Designing a minibinder for a clostridial RNA-binding protein

The target is an RNA-binding protein from Clostridia.

Target sequence: MTGKLALSKAGHDKDKLYLIVKEEQDMVYLADGRKRGLLNPKKKNRRHIQVIHEGVSEEELERFFQNPAWADTQIRERIELFNRRMKPE

Starting minibinder: QELSVEQMERLLRQVEQAANGDNGFVVLEFAKKMFERALKNSSNPKAIAPLISRLRILIFRAREREREREERERERERERERQ

Structure prediction before any mutation:
């Protein structure tokens, strides 16, 4: 599921969208390109997120780590595009 | 496309700074994977190997910090349950 989008289901950040940047055991590590940029990921238990089958490939994620500032812009844009499709105007 | 040694050194400095934050080992492990691939394909492995060694040390320290945070959180939770 690394590279896919995740929706938070619980906690202070309920209903917020992230990109999954790493998976380890029962935990996922999340970036939103804002307060939780690629270099400052947030940890959540995977039971507290819903996986969305849309996102970036592993190759793209590697490119993100090569240029984190550009990557944060890309992450914000991917989340914004998904939000626009899911919400009526 | 492969990173140059100069690009690796620049990235290492960035991730070193970021690694002091919460979950910094995530960033470090990603950098290590990238550098290990660059080492495998490089004509200059002597320049890359020390960077990977540095990352191993940083990852160990970052994971140690994460374990300590988790233990403090469990201790606080136990204290709340006693009250």
């Amino acid at each position: 599921m690394t590279g896919k989008l995740a929706l938070s289901k619980a906690g202070h950040d309920k209903d917020k969208l992230y990109l999954i940047v790493k998976e380890e055991q029962d935990m996922v590590y999340l970036a939103d390109g804002r307060k939780r940029g690629l270099l400052n990921p947030k940890k959540k238990n995977r039971r507290h997120i819903q996986v969305i089958h849309e996102g970036v490939s592993e190759e793209e994620l590697e490119r993100f780590f090569q240029n984190p500032a550009w990557a944060d812009t890309q992450i914000r844009e991917r989340i914004e595009l998904f939000n626009r499709r899911m919400k009526p105007e | 496309q492969e990173l140059s040694v100069e690009q690796m050194e620049r990235l290492l400095r960035q991730v070193e700074q970021a690694a002091n934050g919460d979950n910094g080992f995530v960033v470090l492990e990603f950098a290590k994977k990238m550098f290990e691939r660059a080492l495998k394909n490089s004509s200059n492995p002597k320049a890359i190997a020390p960077l990977i060694s540095r990352l191993r040390i940083l990852i160990f320290r970052a994971r140690e910090r994460e374990r300590e945070r988790e233990e403090r959180e469990r201790e606080r939770e136990r204290e709340r349950e006693r009250q």

The structures and outcomes described here are all predictions from a model, and none has been checked by experiment.

What happens when the binder's second helix takes the replacement Val27Asn? Computed binding goes down. Val27 rests against the target's Leu39 and Phe65, and with asparagine there the model cannot place the binder with confidence. A polar amide is probably a poor match for these greasy neighbors. The starting design remains the incumbent, the best design so far and the one each candidate is built from and judged against.

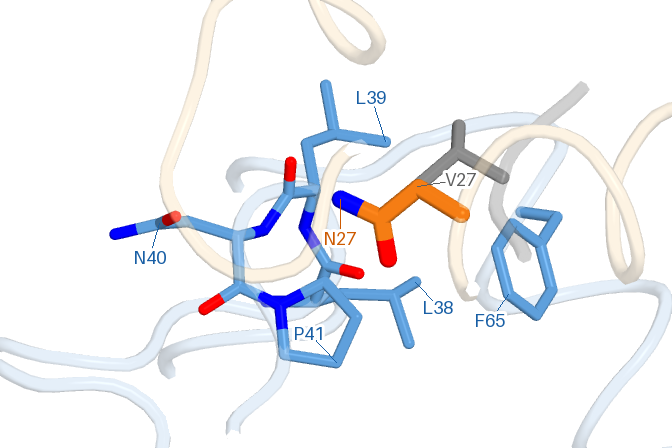
Val27Asn is laid onto the earlier design's pose, with the old side chain in gray, the new one in orange, and target residues including Leu39 and Phe65 in blue. The close-ups each come from a single predicted structure, whose polar contacts are dashed; the description keeps to bonds found in a majority of the models.

What about Gly24Ala, in the same helix? This candidate is a better predicted binder and becomes the incumbent. Neither glycine nor alanine keeps a steady contact with the target. Elsewhere, the binder's Leu11 gains a contact with target Pro68, while its Phe30 loses one with target Leu61. Alanine favors a helix more than flexible glycine does, so the benefit may come indirectly, from a steadier scaffold.

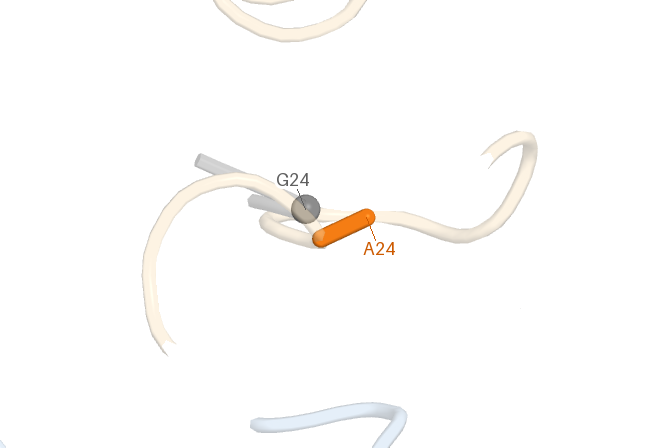
Gly24Ala is shown with no target residue close enough to draw.

How does the charge reversal Glu29Arg fare? By the model, it is far less likely to bind. Glu29, on the binder's second helix, forms a salt bridge with the target's Lys22, whereas the arginine candidate has no dependable bound arrangement. The likely reason is that an attraction has turned into repulsion between positive side chains.

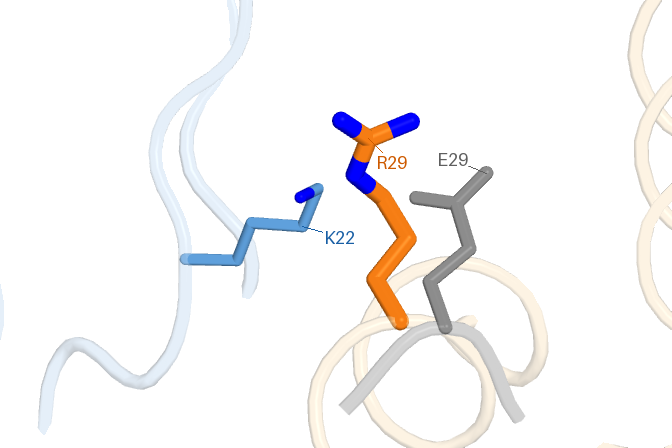
Glu29Arg is laid onto the earlier design's pose beside target Lys22.

What does Arg63Ile do on the binder's third helix? Computed binding drops sharply. Arg63 pairs with the target's negatively charged Glu24, and after the replacement the model is unsure where the binder sits. Isoleucine has neither the charge nor the reach to make that salt bridge, which plausibly accounts for the loss.

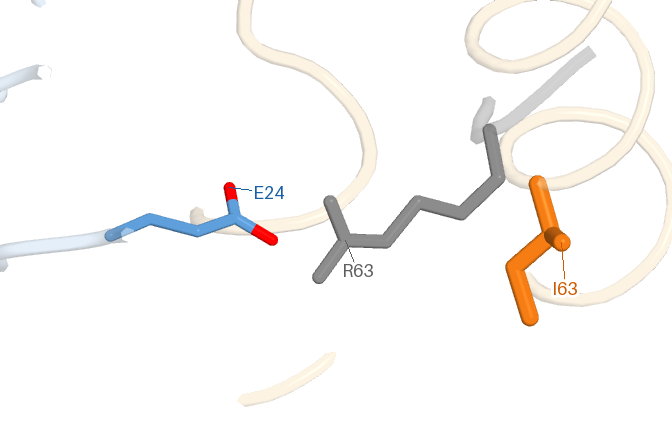
Arg63Ile appears with target Glu24.

And Ala18Leu, on the first helix? The result is a much poorer predicted binder. The binder's Ala18 tucks against target Leu39, but leucine in its place yields no convincing complex. Both side chains are nonpolar, so size is the likelier issue: the surfaces may meet too closely here to admit much more than a methyl group.

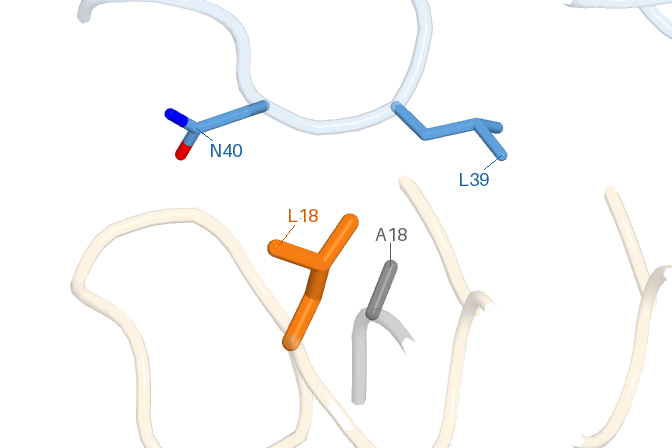
Ala18Leu is drawn with target Leu39 and Asn40.

What follows from Phe30Val in the binder's second helix? Computed binding stays about level, and the incumbent is kept. Phe30 touches the target's Glu62 and Phe65, while valine reaches only Phe65. The binder's Val26 also loses target Pro41, and its Arg63 loses the salt bridge to target Glu24. The contacts do not explain why this costs so little, and they suggest that Arg63Ile may have disturbed more than that bridge alone.

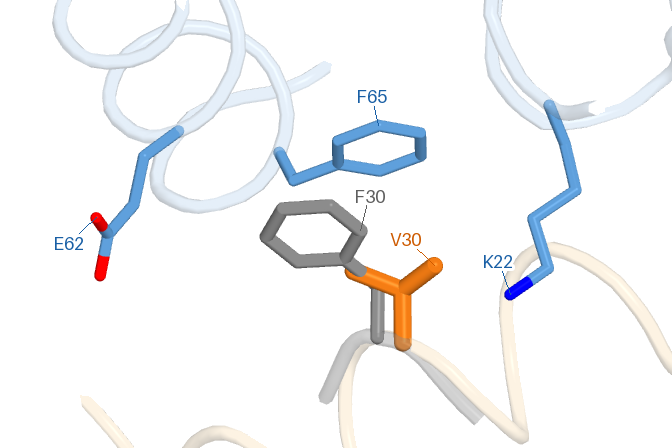
Phe30Val is shown among target Lys22, Glu62 and Phe65.

How does Phe30Tyr compare? Computed binding goes up by a large margin, and this candidate takes over as the incumbent, with Ala24 retained. Tyrosine keeps the contact with target Phe65, though not the one with Glu62 in this structure. The binder's Leu11 now also meets target Gln66, and its Asn23 settles against target Pro41. A ring with a polar hydroxyl may suit a surface that mixes greasy and charged groups, seating the whole binder better, but the contacts of Tyr30 alone do not explain the gain.

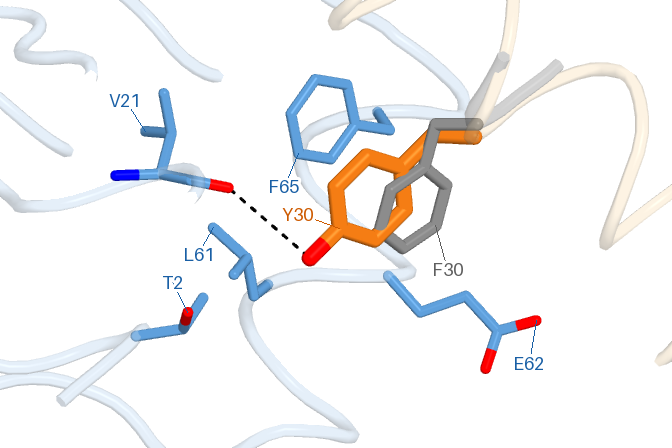
Phe30Tyr appears with target residues including Leu61, Glu62 and Phe65.

What is the effect of Asp22Phe, in the loop between the binder's first two helices? The model rates this candidate much less likely to bind. Asp22 makes a salt bridge with the target's Arg36, whereas phenylalanine offers a backbone hydrogen bond to target Asn40. The binder's Val27 picks up target Leu38, and its Arg63 is no longer near the like charge of target Lys22. These apparent benefits seem too small to offset losing the charge pair and putting a bulky ring in the loop.

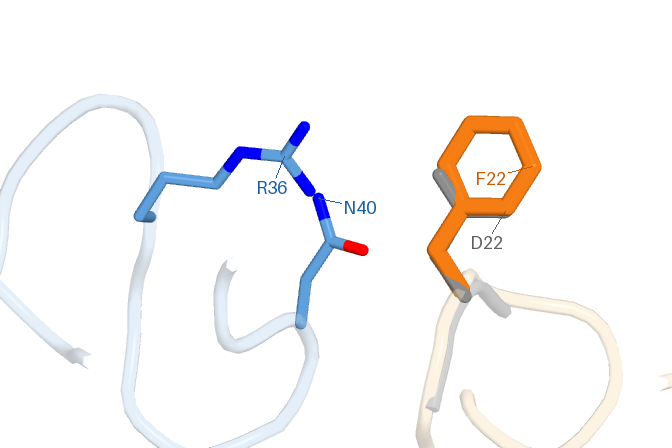
Asp22Phe is drawn beside target Arg36 and Asn40.

What if the replacement is the smaller Asp22Ala? It gives a poorer predicted binder than the incumbent. The salt bridge to target Arg36 is gone, and alanine only grazes the target's Asn40 and Pro41. Since a small side chain also falls short, bulk is unlikely to be the whole story, and the negative charge probably matters.

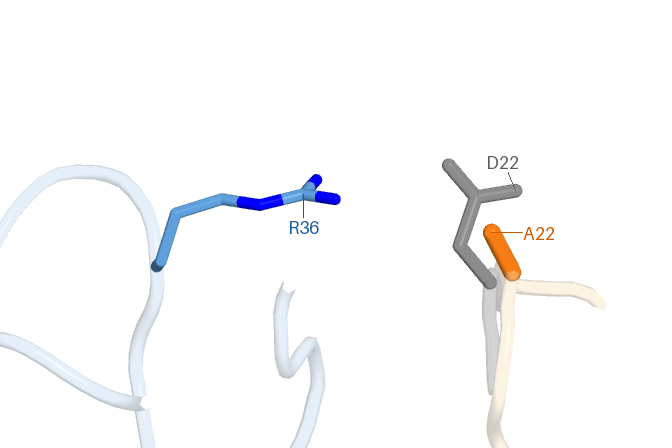
Asp22Ala is shown with target Arg36.

How does the same loop respond to Asn23Trp? Computed binding falls steeply. The binder's Asn23 lies against target Tyr29 and Pro41 and hydrogen bonds to the backbone of Pro41. With tryptophan, no reliable placement emerges. A compact amide seems well fitted to this spot, where a large double ring would struggle to reproduce the same geometry.

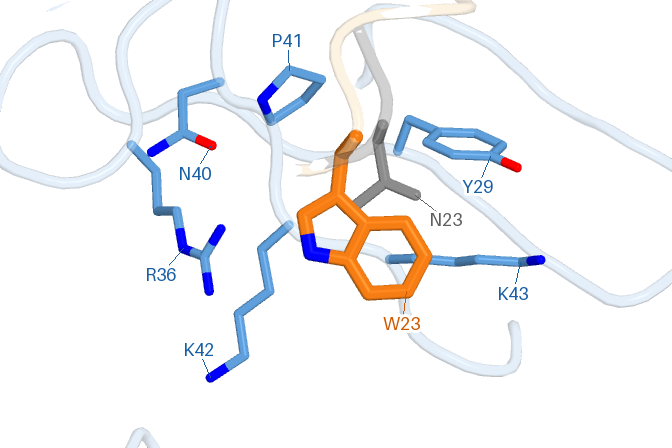
Asn23Trp appears among target residues including Tyr29, Asn40 and Pro41.

What does Leu11Phe bring to the binder's first helix? It makes a far poorer predicted binder. Leu11 nestles against the target's Gln66 and Pro68, and the model finds no trustworthy docking for the phenylalanine version. The side chain is still hydrophobic, so the trouble may be the size and shape of a flat, rigid ring.

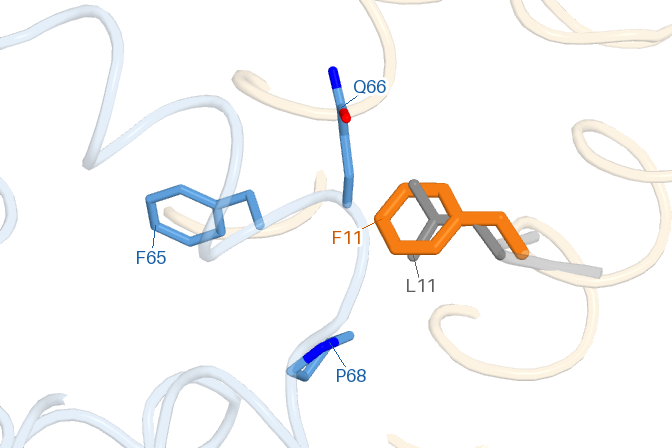
Leu11Phe is drawn with target Phe65, Gln66 and Pro68.

And Leu11Thr at that position? This candidate is also far less likely to bind, by the model. Threonine merely brushes target Gln66 and no longer reaches Pro68. The binder's loop suffers too, as Asp22 loses its bridge to target Arg36 and Asn23 no longer leans on target Pro41. Together, the two replacements suggest that position 11 needs a nonpolar side chain of about leucine's size.

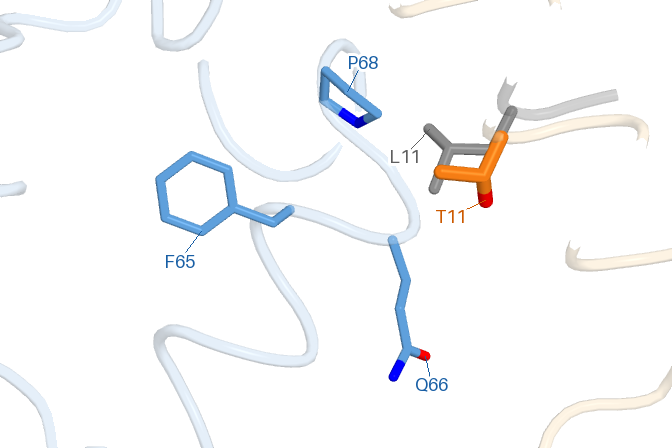
Leu11Thr is shown beside target Phe65, Gln66 and Pro68.

What comes of Phe25Leu, near the start of the binder's second helix? Computed binding goes down a long way. Phe25 lies against the target's Lys22 and Tyr29, but leucine makes no lasting contact. Binder Leu11 also loses target Gln66, and the binder's Asp22 and Asn23 give up their salt bridge to target Arg36 and packing against target Pro41, respectively. The broad aromatic face may act as an anchor that keeps these other contacts aligned.

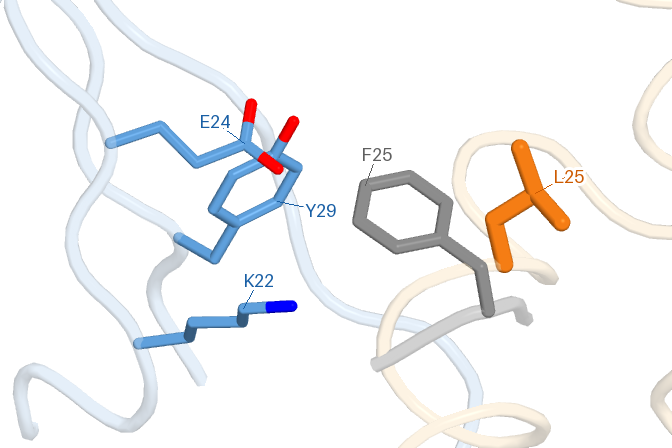
Phe25Leu appears with target Lys22, Glu24 and Tyr29.

Where does Gly21Glu, in the binder's loop, leave the design? The model finds it more likely to bind, so it becomes the incumbent, carrying Ala24 and Tyr30 with it. Glycine has no steady contact here, whereas glutamate rests against the target's Asn40. No salt bridge appears, so the gain may owe more to the added contact surface than to the charge.

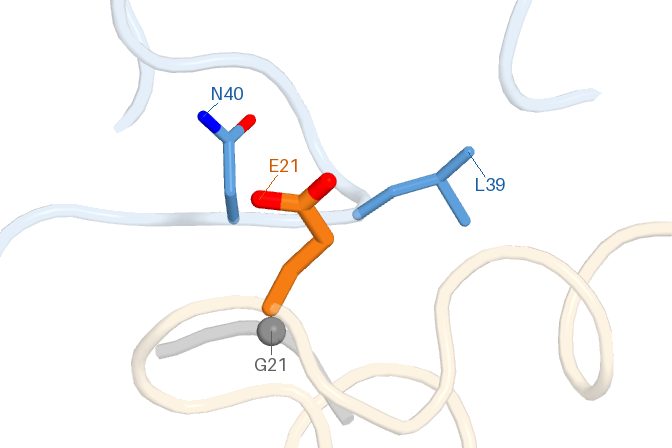
Gly21Glu is drawn with target Leu39 and Asn40.

How does a different ring fare, in Phe25His? The candidate is a much poorer predicted binder. Histidine forms a hydrogen bond to target Glu24 but gives up phenylalanine's packing against target Lys22 and Tyr29, and the binder's Met34 loses touch with target Glu62. As with leucine, the missing contacts of the large nonpolar ring are the probable cause, and a new hydrogen bond does not appear to make up for them.

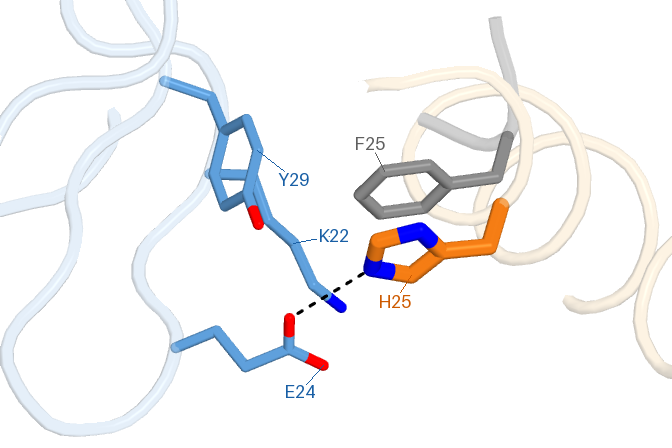
Phe25His is shown among target Lys22, Glu24 and Tyr29.

What happens to the binder with Asp22Pro? Computed binding goes down. Proline makes only glancing contact with target Asn40 and cannot replace the salt bridge to target Arg36. It also restricts the loop's backbone, but the simplest reading of the phenylalanine, alanine and proline results is that each lacks the charge that Arg36 attracts.

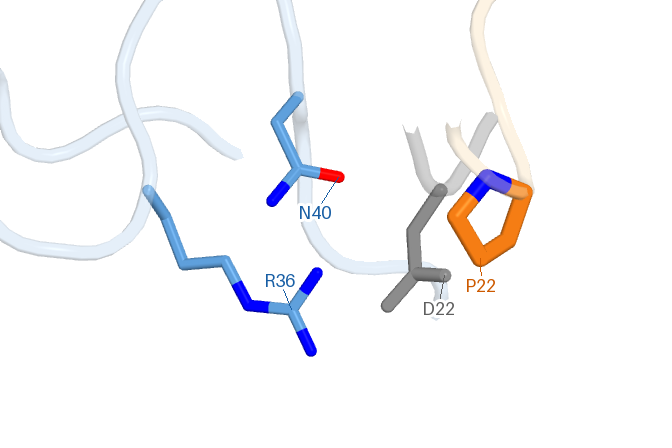
Asp22Pro appears beside target Arg36 and Asn40.

What about Leu3Met, in the loop at the binder's amino terminus? Predicted binding is essentially unchanged, and the incumbent stays. Leucine and methionine both lean on the target's Gln66, so these similarly sized nonpolar side chains seem to do the same job.

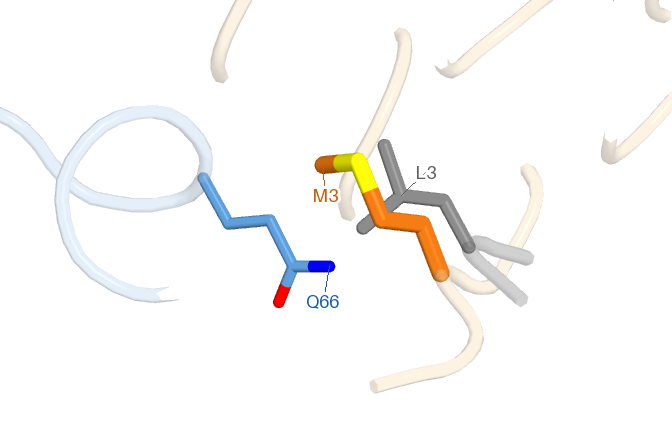
Leu3Met is drawn with target Gln66.

How does Asn44His fare, in the loop between the binder's second and third helices? By the model, it is about as likely to bind as the incumbent, and it is not carried forward. Neither residue holds a steady contact with the target, which fits the neutral result.

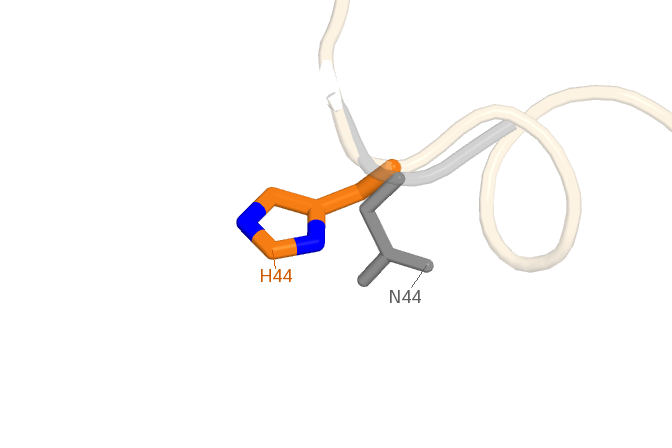
Asn44His is shown without target residues, none being near enough to draw.

The best design overall combines Gly21Glu, Gly24Ala and Phe30Tyr. It is a far better predicted binder than the starting design, and the model is confident of its interface.

Final sequence: QELSVEQMERLLRQVEQAANEDNAFVVLEYAKKMFERALKNSSNPKAIAPLISRLRILIFRAREREREREERERERERERERQ

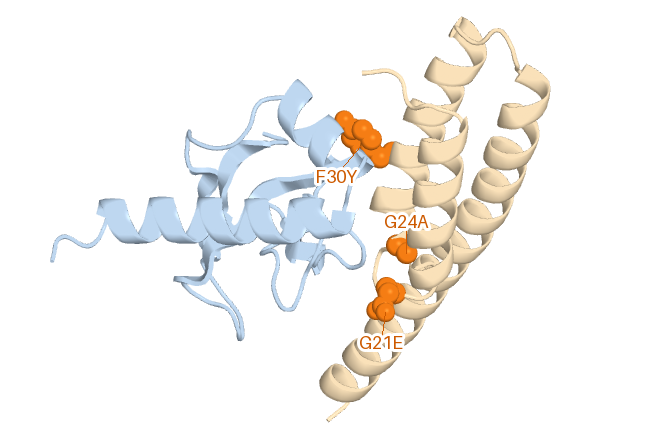
The final complex has the target in pale blue and the binder in pale orange, with the side chains that differ from the start as orange spheres.

For this target, the predictions favor a largely nonpolar face on the binder's second helix. Phe25 supplies a large ring for target Lys22 and Tyr29, while Val26 and Val27 together cover a patch that includes target Leu39, Pro41 and Phe65. In the final structure, the binder's Tyr30 and Met34 meet target Glu62 and Phe65, and tyrosine is much preferred to phenylalanine or valine at position 30. On the first helix, size appears decisive, with leucine at 11 against target Gln66 and Pro68, and a small alanine at 18 against target Leu39.

Around that face, they favor matched polar groups. In the binder's loop, Glu21 rests on target Asn40, Asp22 pairs with target Arg36, and Asn23 hydrogen bonds to the backbone of target Pro41, with Ala24 perhaps steadying the helix that follows. Binder Glu29 complements target Lys22, and binder Arg63 complements target Glu24. Salt bridges also join binder Arg37 to target Glu62, and binder Glu66 and Glu70 to target Lys43, though no candidate tests them.

The predictions argue against extra bulk at binder positions 11, 18 and 23, small polar side chains at 11 and 27, trading Phe25 for leucine or histidine, and removing or reversing the charges at 22, 29 and 63. Positions 3 and 44 tolerate the replacements tried, with no computed gain.